Target, elicitin from Peronospora: MNTYFTFAVAALSIISSVYAEKTYNQMDCMPEETQKSYLLLSPMLSDVNLDTCSKKTNFNLMSSTSLPSEKKTKEMCAAKECVMLIDKIKALGPVDCKVLIPTSNLKVNILEMTSTFDSKCKTNDHFGVHAYEG

Starting nanobody, numbered sequentially along its chain: QVQLQESGGGLVQAGGSLRLSCAASGSDLSDSIMGWYRQAPGKQRELVAVILGGNTYYADSVKGRFTISRDNAKNTVYLQMDSLRPEDTAVYYCNAIVLRGPIRQYWGQGTQVTVSS

A model of the two together, with the target as the first chain:
Amino acid sequence: MNTYFTFAVAALSIISSVYAEKTYNQMDCMPEETQKSYLLLSPMLSDVNLDTCSKKTNFNLMSSTSLPSEKKTKEMCAAKECVMLIDKIKALGPVDCKVLIPTSNLKVNILEMTSTFDSKCKTNDHFGVHAYEG
Amino acid sequence: QVQLQESGGGLVQAGGSLRLSCAASGSDLSDSIMGWYRQAPGKQRELVAVILGGNTYYADSVKGRFTISRDNAKNTVYLQMDSLRPEDTAVYYCNAIVLRGPIRQYWGQGTQVTVSS
Repeated sequence: MNTYFTFAVAALSIISSVYAEKTYNQMDCMPEETQKSYLLLSPMLSDVNLDTCSKKTNFNLMSSTSLPSEKKTKEMCAAKECVMLIDKIKALGPVDCKVLIPTSNLKVNILEMTSTFDSKCKTNDHFGVHAYEG
Repeated sequence: QVQLQESGGGLVQAGGSLRLSCAASGSDLSDSIMGWYRQAPGKQRELVAVILGGNTYYADSVKGRFTISRDNAKNTVYLQMDSLRPEDTAVYYCNAIVLRGPIRQYWGQGTQVTVSS
């Protein structure tokens, strides 16, 4: 009897962890993580979408001192160059910690910013369901 | 530790050119982020250009006129400034971000660039 109950409890625990809300590390990056972030993201410095997204929306990760507002995020969603830029950054595999952007002094978890961007573009703010379901 | 020394500033007529140099000592900076910033009187310091590896970035106000480059053998970064305008008048600062070990940032003393009409 206890053997079947034990397996059922273990199975429910595994299922619960699969559905757990996605969380992002809110601590500052360690020096090694910061170095990795700068080296991995360095090709984006010369990406034309960085410039074009900035011109269309006035948001530029290299110079902005804050994350985009909800309104600015919606503008970025409508600019294909911003969407392409976010997708390229996401594909590079950013680290999960807050990196200091040295040109603006913004601290940002780039993995969180890029991973949550699509859901912010798709979510109806009035009645939206959180987009962390598998 | 790391010392950055700018040179090549001065007075130049509008439309002219200058080349700034930033010689680094105390560490090999070939794997570092190197950059140029400027500060005009009464304004905040602003990014001009940055280089990491073979990748470069420029402020909109200088694109097509300024070129950042580096010579790793001389541990030196350059800013070639062409088609200079009076609004380019500022103190220009070299910046280095060392990525090995603890992340450390260094600044030069600055060099004055004055562009006359």

Every structure here is predicted, and every verdict on binding is computed from the modelled interface rather than measured.

## Mutant 1

The starting binder has no reliable modelled placement on the target, so no contacts can be assigned to its Tyr57 in CDR2 or Ile103 in CDR3. Is it predicted to bind worse after Tyr57→Phe/Ile103→Gly?

Result: No, it is predicted to bind about the same. Its placement remains uncertain, so we learn little about either position. The starting design stays as the parent.

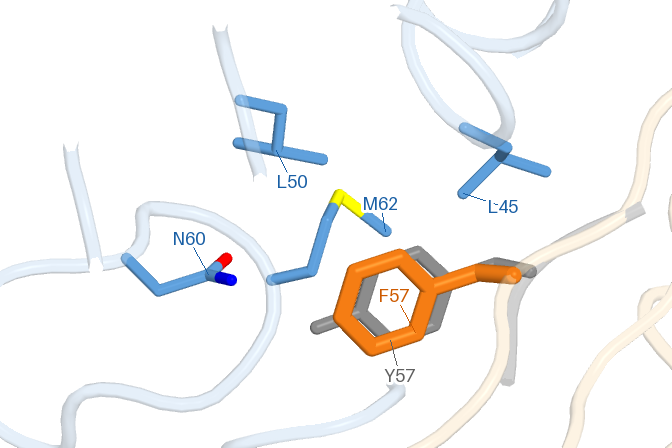
Tyr57→Phe, with the old side chain in gray, the new one in orange, and target Leu45, Leu50, Asn60 and Met62 in blue. Throughout, dashed lines are the polar contacts of just the one model drawn; a bond that most other predictions lack is treated as absent in the text.

## Mutant 2

Binder Tyr58, in CDR2, likewise has no assignable contacts. Would you expect Tyr58→Ser to make the binder stick better?

Result: Yes, predicted binding improves, and this mutant becomes the parent. The binder now takes up a defined position, yet Ser58 makes no consistent contact with the target, so its own contacts do not explain the gain.

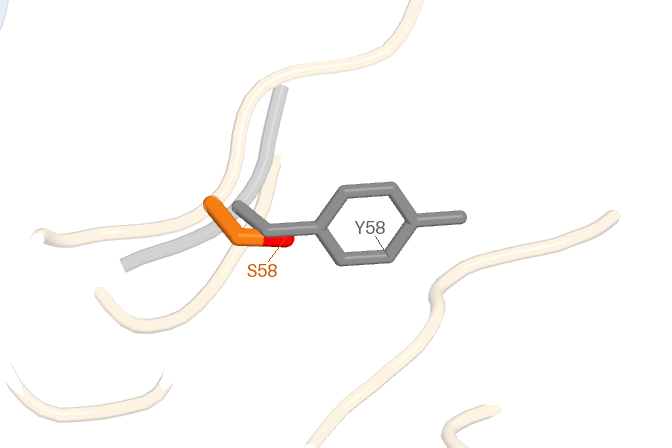
Tyr58→Ser, with no target residue near enough to be drawn.

## Mutant 3

In the new parent, binder Tyr57 rests against target Leu45, Leu50 and Met62 and hydrogen-bonds to target Asn60. Is complex formation predicted to be favoured or disfavoured by Tyr57→Phe?

Result: Disfavoured, and the modelled placement becomes unreliable. Phenylalanine keeps the ring but lacks the hydroxyl, which suggests that the bond to Asn60 helps hold the binder in place. The parent is kept.

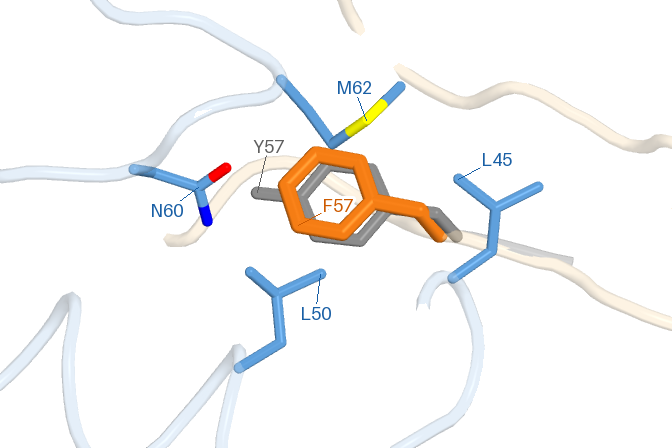
Tyr57→Phe beside target Leu45, Leu50, Asn60 and Met62.

## Mutant 4

Binder Asn55, in CDR2, lies against target Ser42 and Leu45 and hydrogen-bonds to target Ser46. Can you predict the effect of Asn55→Asp on complex formation?

Result: Formation is predicted to be strongly disfavoured, with no dependable binding position. Aspartate is similar in shape but charged, and its side chain cannot donate a hydrogen bond. Either difference could matter against this uncharged stretch of helix.

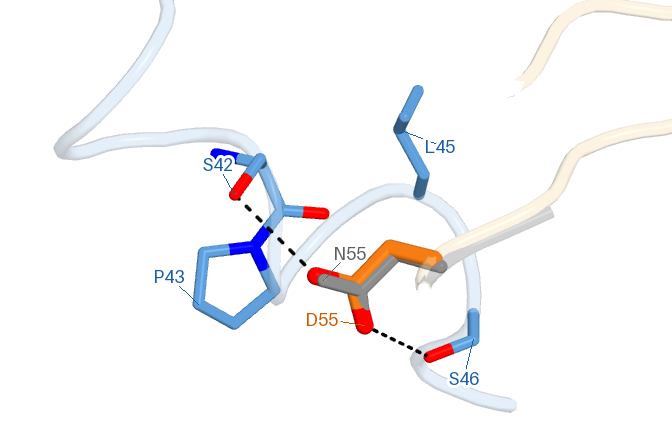
Asn55→Asp beside target Ser42, Pro43, Leu45 and Ser46.

## Mutant 5

Binder Ile33, in CDR1, contacts target Tyr38, while binder Leu52, in CDR2, contacts target Ser42. Is the binder predicted to be worse than the parent after Ile33→Leu/Leu52→Tyr?

Result: Yes, it is predicted to bind worse. Tyr52 reaches target Leu39 as well as Ser42, but Leu33 has no lasting contact. Losing the packing on Tyr38 may outweigh the added reach, though the two replacements cannot be separated here.

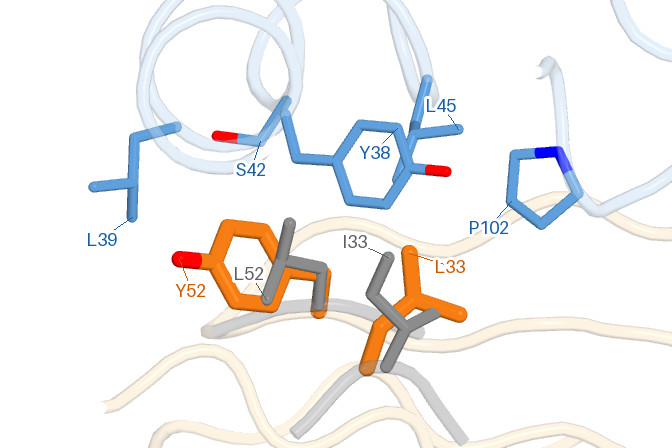
Ile33→Leu/Leu52→Tyr among target Tyr38, Leu39, Ser42, Leu45 and Pro102.

## Mutant 6

The parent still has Asn55, touching target Ser42 and Leu45 and bonded to Ser46. In your view, does Asn55→Met improve predicted binding?

Result: No, predicted binding becomes far worse, and the binder cannot be placed with confidence. Methionine could suit a leucine neighbour, but it is longer than asparagine and probably cannot replace the bond to Ser46.

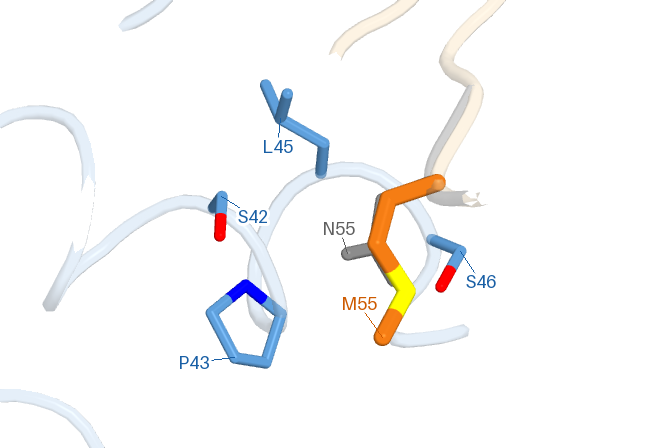
Asn55→Met with target Ser42, Pro43, Leu45 and Ser46.

## Mutant 7

Binder Tyr57 covers target Leu45, Leu50 and Met62 and bonds to Asn60. Should Tyr57→Ser favour or disfavour the modelled complex?

Result: The modelled complex is strongly disfavoured and has no settled arrangement. Serine retains a hydroxyl, but is presumably too short either to cover the hydrophobic patch or to reach Asn60.

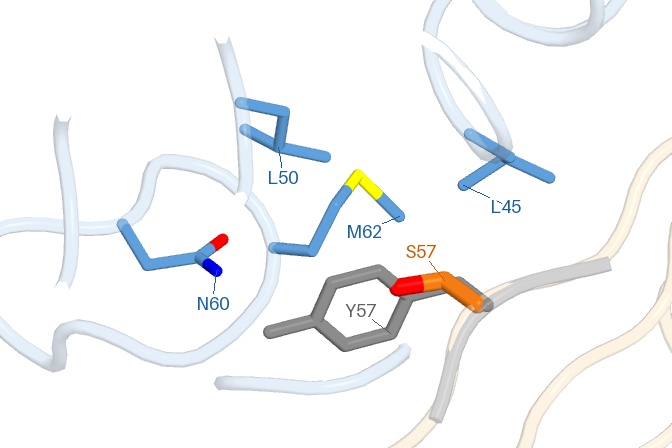
Tyr57→Ser with target Leu45, Leu50, Asn60 and Met62.

## Mutant 8

Binder Leu52 meets target Ser42, and binder Tyr57 meets target Leu45, Leu50, Asn60 and Met62. What do you predict for complex formation after Leu52→Ile/Tyr57→Phe?

Result: It is predicted to be heavily disfavoured, with no trustworthy placement. Phe57 alone was a smaller setback in mutant 3, so isoleucine, which branches closer to the backbone than leucine, may add a penalty of its own.

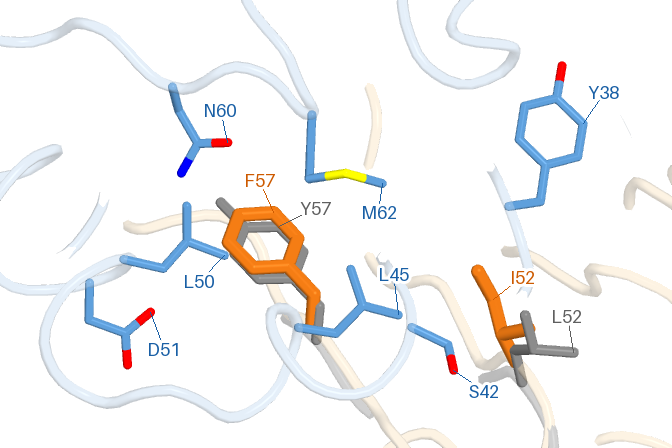
Leu52→Ile/Tyr57→Phe among target Tyr38, Ser42, Leu45, Leu50, Asn60 and Met62.

## Mutant 9

Binder Leu52 sits against target Ser42, and binder Arg100, in CDR3, only grazes target Gln35. Is predicted binding weaker after Leu52→Met/Arg100→Ser than in the parent?

Result: Yes, it is predicted to be weaker. Met52 touches target Tyr38, Leu39 and Ser42, while Ser100 has no stable partner. The wider contact at position 52 does not account for the decline, and neither replacement can be singled out.

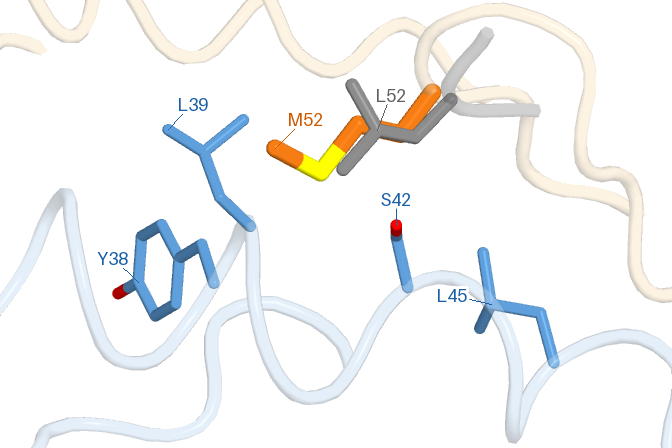
Leu52→Met beside target Tyr38, Leu39, Ser42 and Leu45.

## Mutant 10

The parent's Ile33 and Leu52 lean on target Tyr38 and Ser42, respectively. Would you expect Ile33→Glu/Leu52→Phe to tighten binding?

Result: No, predicted binding is much worse, and no clear binding position emerges. Burying a carboxylate where isoleucine met an aromatic ring could be costly, although Phe52 may also contribute.

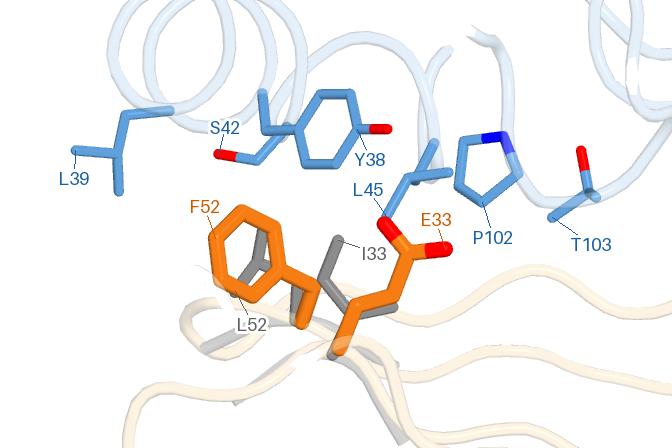
Ile33→Glu/Leu52→Phe among target Tyr38, Leu39, Ser42, Leu45, Pro102 and Thr103.

## Mutant 11

Binder Asn55 fits against target Ser42 and Leu45 and bonds to Ser46. Is complex formation favoured or disfavoured by Asn55→Gly?

Result: It is predicted to be strongly disfavoured, and the binder's position becomes uncertain. Removing the side chain likely costs both packing and the hydrogen bond, and glycine may also loosen the loop.

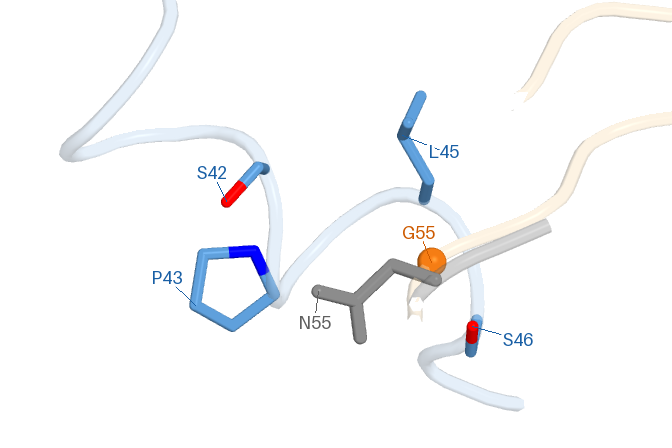
Asn55→Gly near target Ser42, Pro43, Leu45 and Ser46.

## Mutant 12

Binder Leu52 contacts target Ser42, whereas binder Arg104, in CDR3, has no regular contact with the target. Can you predict how Leu52→Tyr/Arg104→Pro affects complex formation?

Result: Formation is predicted to be strongly favoured, and this mutant becomes the parent. Tyr52 spreads across target Tyr38, Leu39 and Ser42. Pro104 makes no persistent contact, but the backbone of binder Gly101 now hydrogen-bonds to target Gln35, and binder Ile103 meets target Pro31. Proline may set CDR3 in a useful shape while tyrosine covers more of the helix. Neither was tested alone, and Tyr52 also appeared in the poorer mutant 5, so the credit belongs to the pair.

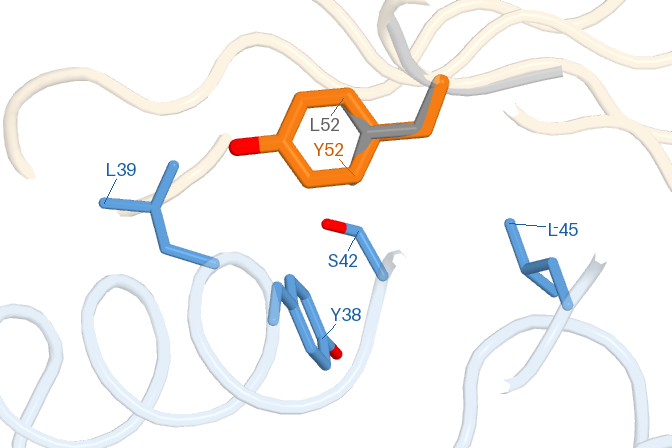
Leu52→Tyr beside target Tyr38, Leu39, Ser42 and Leu45.

## Mutant 13

Binder Asn55 still touches target Ser42 and Leu45 and bonds to Ser46, while the binder's Pro102, in CDR3, just brushes target Pro31. Is the binder predicted to be worse after Asn55→Lys/Pro102→Ile?

Result: Yes, it is predicted to bind far worse. Lys55 lies against target Pro43 and Leu45 without the Ser46 bond, and Ile102 only skims Pro31. Binder Tyr52 also loses target Tyr38, and binder Gly101 loses its bond to target Gln35. Either replacement may have shifted the interface.

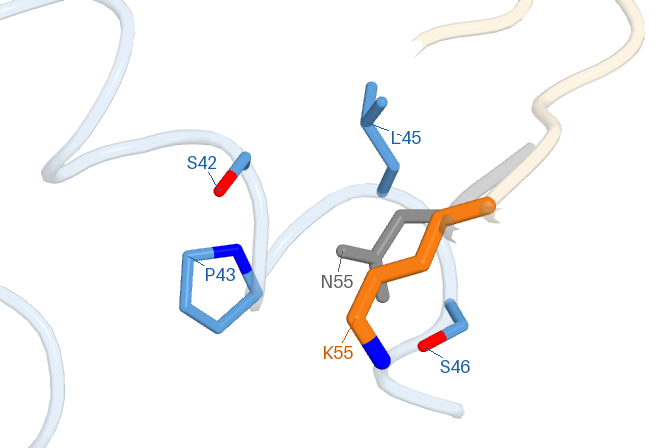
Asn55→Lys with target Ser42, Pro43, Leu45 and Ser46.

## Mutant 14

Binder Tyr52 covers target Tyr38, Leu39 and Ser42, and binder Tyr57 engages target Leu45, Leu50, Asn60 and Met62. Do you think Tyr52→His/Tyr57→Gln makes the binder stick better?

Result: No, predicted binding falls sharply, leaving no reliable placement. Both new side chains are smaller and more polar, and probably cover these surfaces poorly, though their separate effects are unknown.

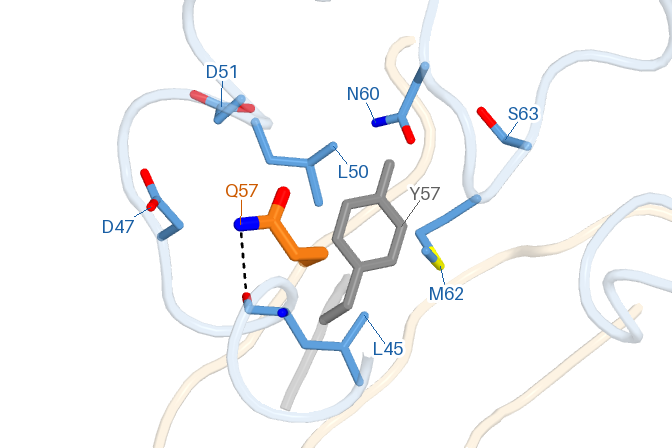
Tyr57→Gln among target Leu45, Asp47, Leu50, Asp51, Asn60, Met62 and Ser63.

## Mutant 15

The parent's Tyr57 combines packing against target Leu45, Leu50 and Met62 with a bond to Asn60. Does Tyr57→Asn favour or disfavour complex formation?

Result: Formation is predicted to be greatly disfavoured, with no well-defined complex. Asparagine can form hydrogen bonds, but likely lacks the reach and nonpolar surface needed here.

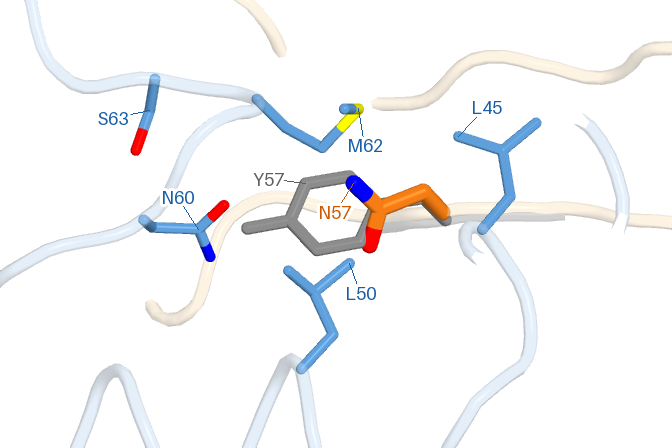
Tyr57→Asn, laid onto the parent's pose, with target Leu45, Leu50, Asn60, Met62 and Ser63.

## Mutant 16

Binder Tyr57 contacts target Leu45, Leu50, Asn60 and Met62, and binder Ile97, in CDR3, rests on the target's Pro102. What outcome do you predict for Tyr57→Lys/Ile97→Met?

Result: Complex formation is predicted to be strongly disfavoured, and the binder finds no definite position. A flexible, charged lysine seems a poor substitute for the ring, in keeping with the other losses at position 57. The part played by Met97 is unresolved.

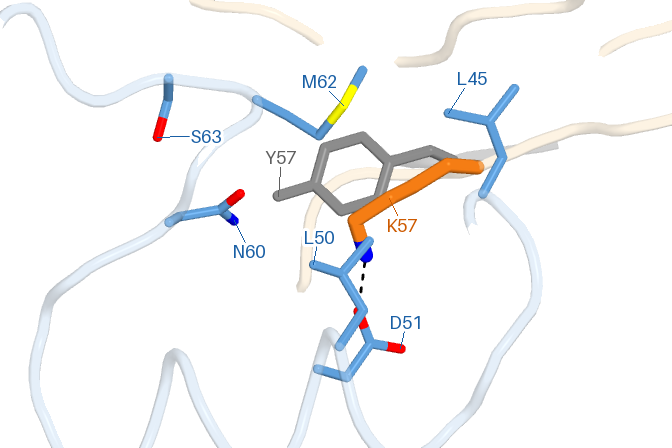
Tyr57→Lys among target Leu45, Leu50, Asp51, Asn60, Met62 and Ser63.

## Mutant 17

Binder Tyr52 lies across target Tyr38, Leu39 and Ser42. Is predicted binding worse after Tyr52→Trp than in the parent?

Result: Yes, it is predicted to be far worse. Trp52 touches target Tyr38, Leu41, Ser42 and Leu45 but leaves Leu39. Its backbone hydrogen-bonds to Ser42, and binder Asn55 gains a bond to the same serine. These added contacts do not explain the loss, though the larger ring may fit only at the cost of strain.

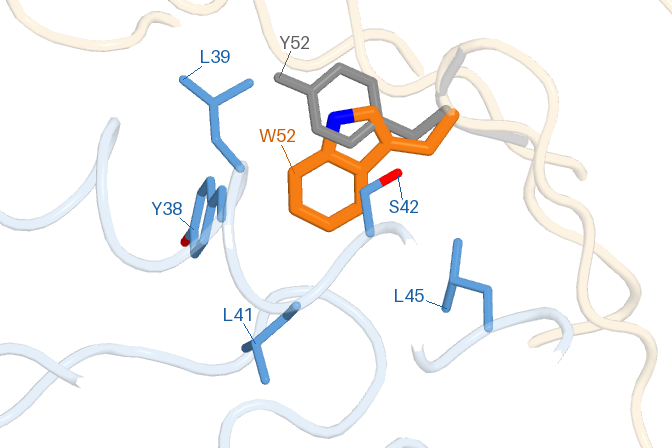
Tyr52→Trp beside target Tyr38, Leu39, Leu41, Ser42 and Leu45.

## Mutant 18

Binder Ile33 rests against target Tyr38. Would you expect Ile33→Tyr to help the binder stick?

Result: Yes, predicted binding improves, and the replacement is kept. Tyr33 contacts target Tyr38, Ser42 and Pro102 and hydrogen-bonds to the backbone of the first two. Binder Val50, Tyr57 and Ile97 gain packing against target Leu45, Asn60 and Tyr38, respectively. Binder Tyr52 loses target Tyr38, and binder Gly101 loses its bond to target Gln35. A ring that both fills space and anchors its hydroxyl probably outweighs those losses.

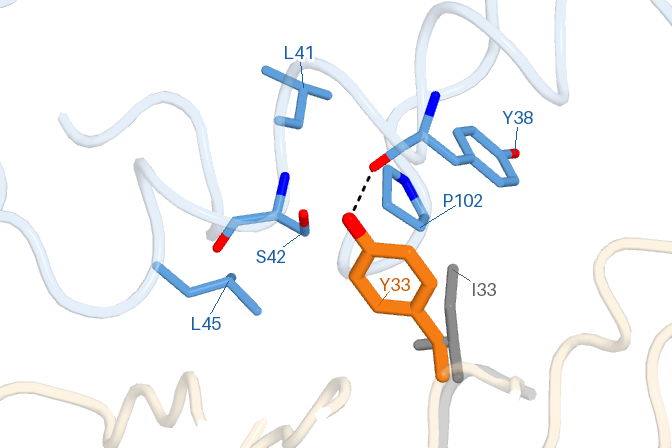
Ile33→Tyr among target Tyr38, Leu41, Ser42, Leu45 and Pro102.

## What the predictions favour

Mutant 18 is the best design overall. It carries Ile33→Tyr/Leu52→Tyr/Tyr58→Ser/Arg104→Pro, has a confidently modelled interface, and is predicted to bind far better than the start.

Final sequence: QVQLQESGGGLVQAGGSLRLSCAASGSDLSDSYMGWYRQAPGKQRELVAVIYGGNTYSADSVKGRFTISRDNAKNTVYLQMDSLRPEDTAVYYCNAIVLRGPIPQYWGQGTQVTVSS

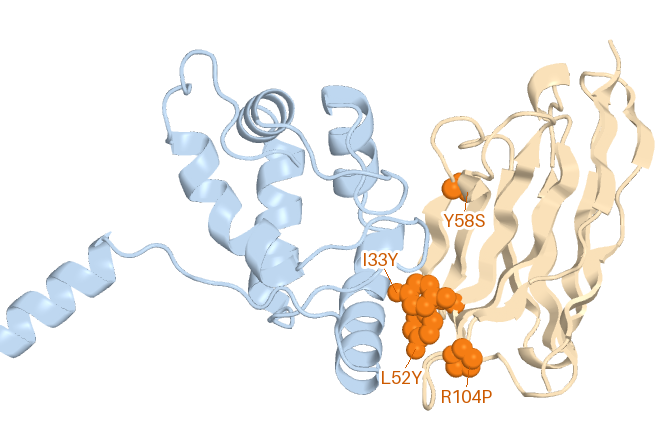
The whole final complex, with the target in pale blue, the binder in pale orange, and side chains that differ from the start as orange spheres.

The predictions favour side chains that combine packing with uncharged hydrogen bonding. Binder Tyr57 covers target Leu45, Leu50 and Met62 while bonding to Asn60, and binder Asn55 offers a compact amide to target Ser46. Once the binder had a defined position, every mutant that altered either fared worse. Tyrosine is also preferred at binder position 33, where it reaches the target's helical backbone, and at position 52, against target Leu39 and Ser42, at least alongside Pro104.

Around this core, the binder's hydrophobic Ile97, Leu99 and Ile103 gather on target Tyr38. Its framework Tyr37 and Leu47 meet the target loop at Pro102 and Thr103, and its Lys63 forms a salt bridge with target Asp51. Binder Ser58 and Pro104 are worth retaining, although any benefit is probably indirect.

The predictions argue against giving up the ring or hydroxyl at binder position 57, exchanging the amide at 55 for a charged or nonpolar residue, and enlarging 52 to tryptophan. On weaker evidence, from paired replacements, they also discourage leucine or glutamate at 33.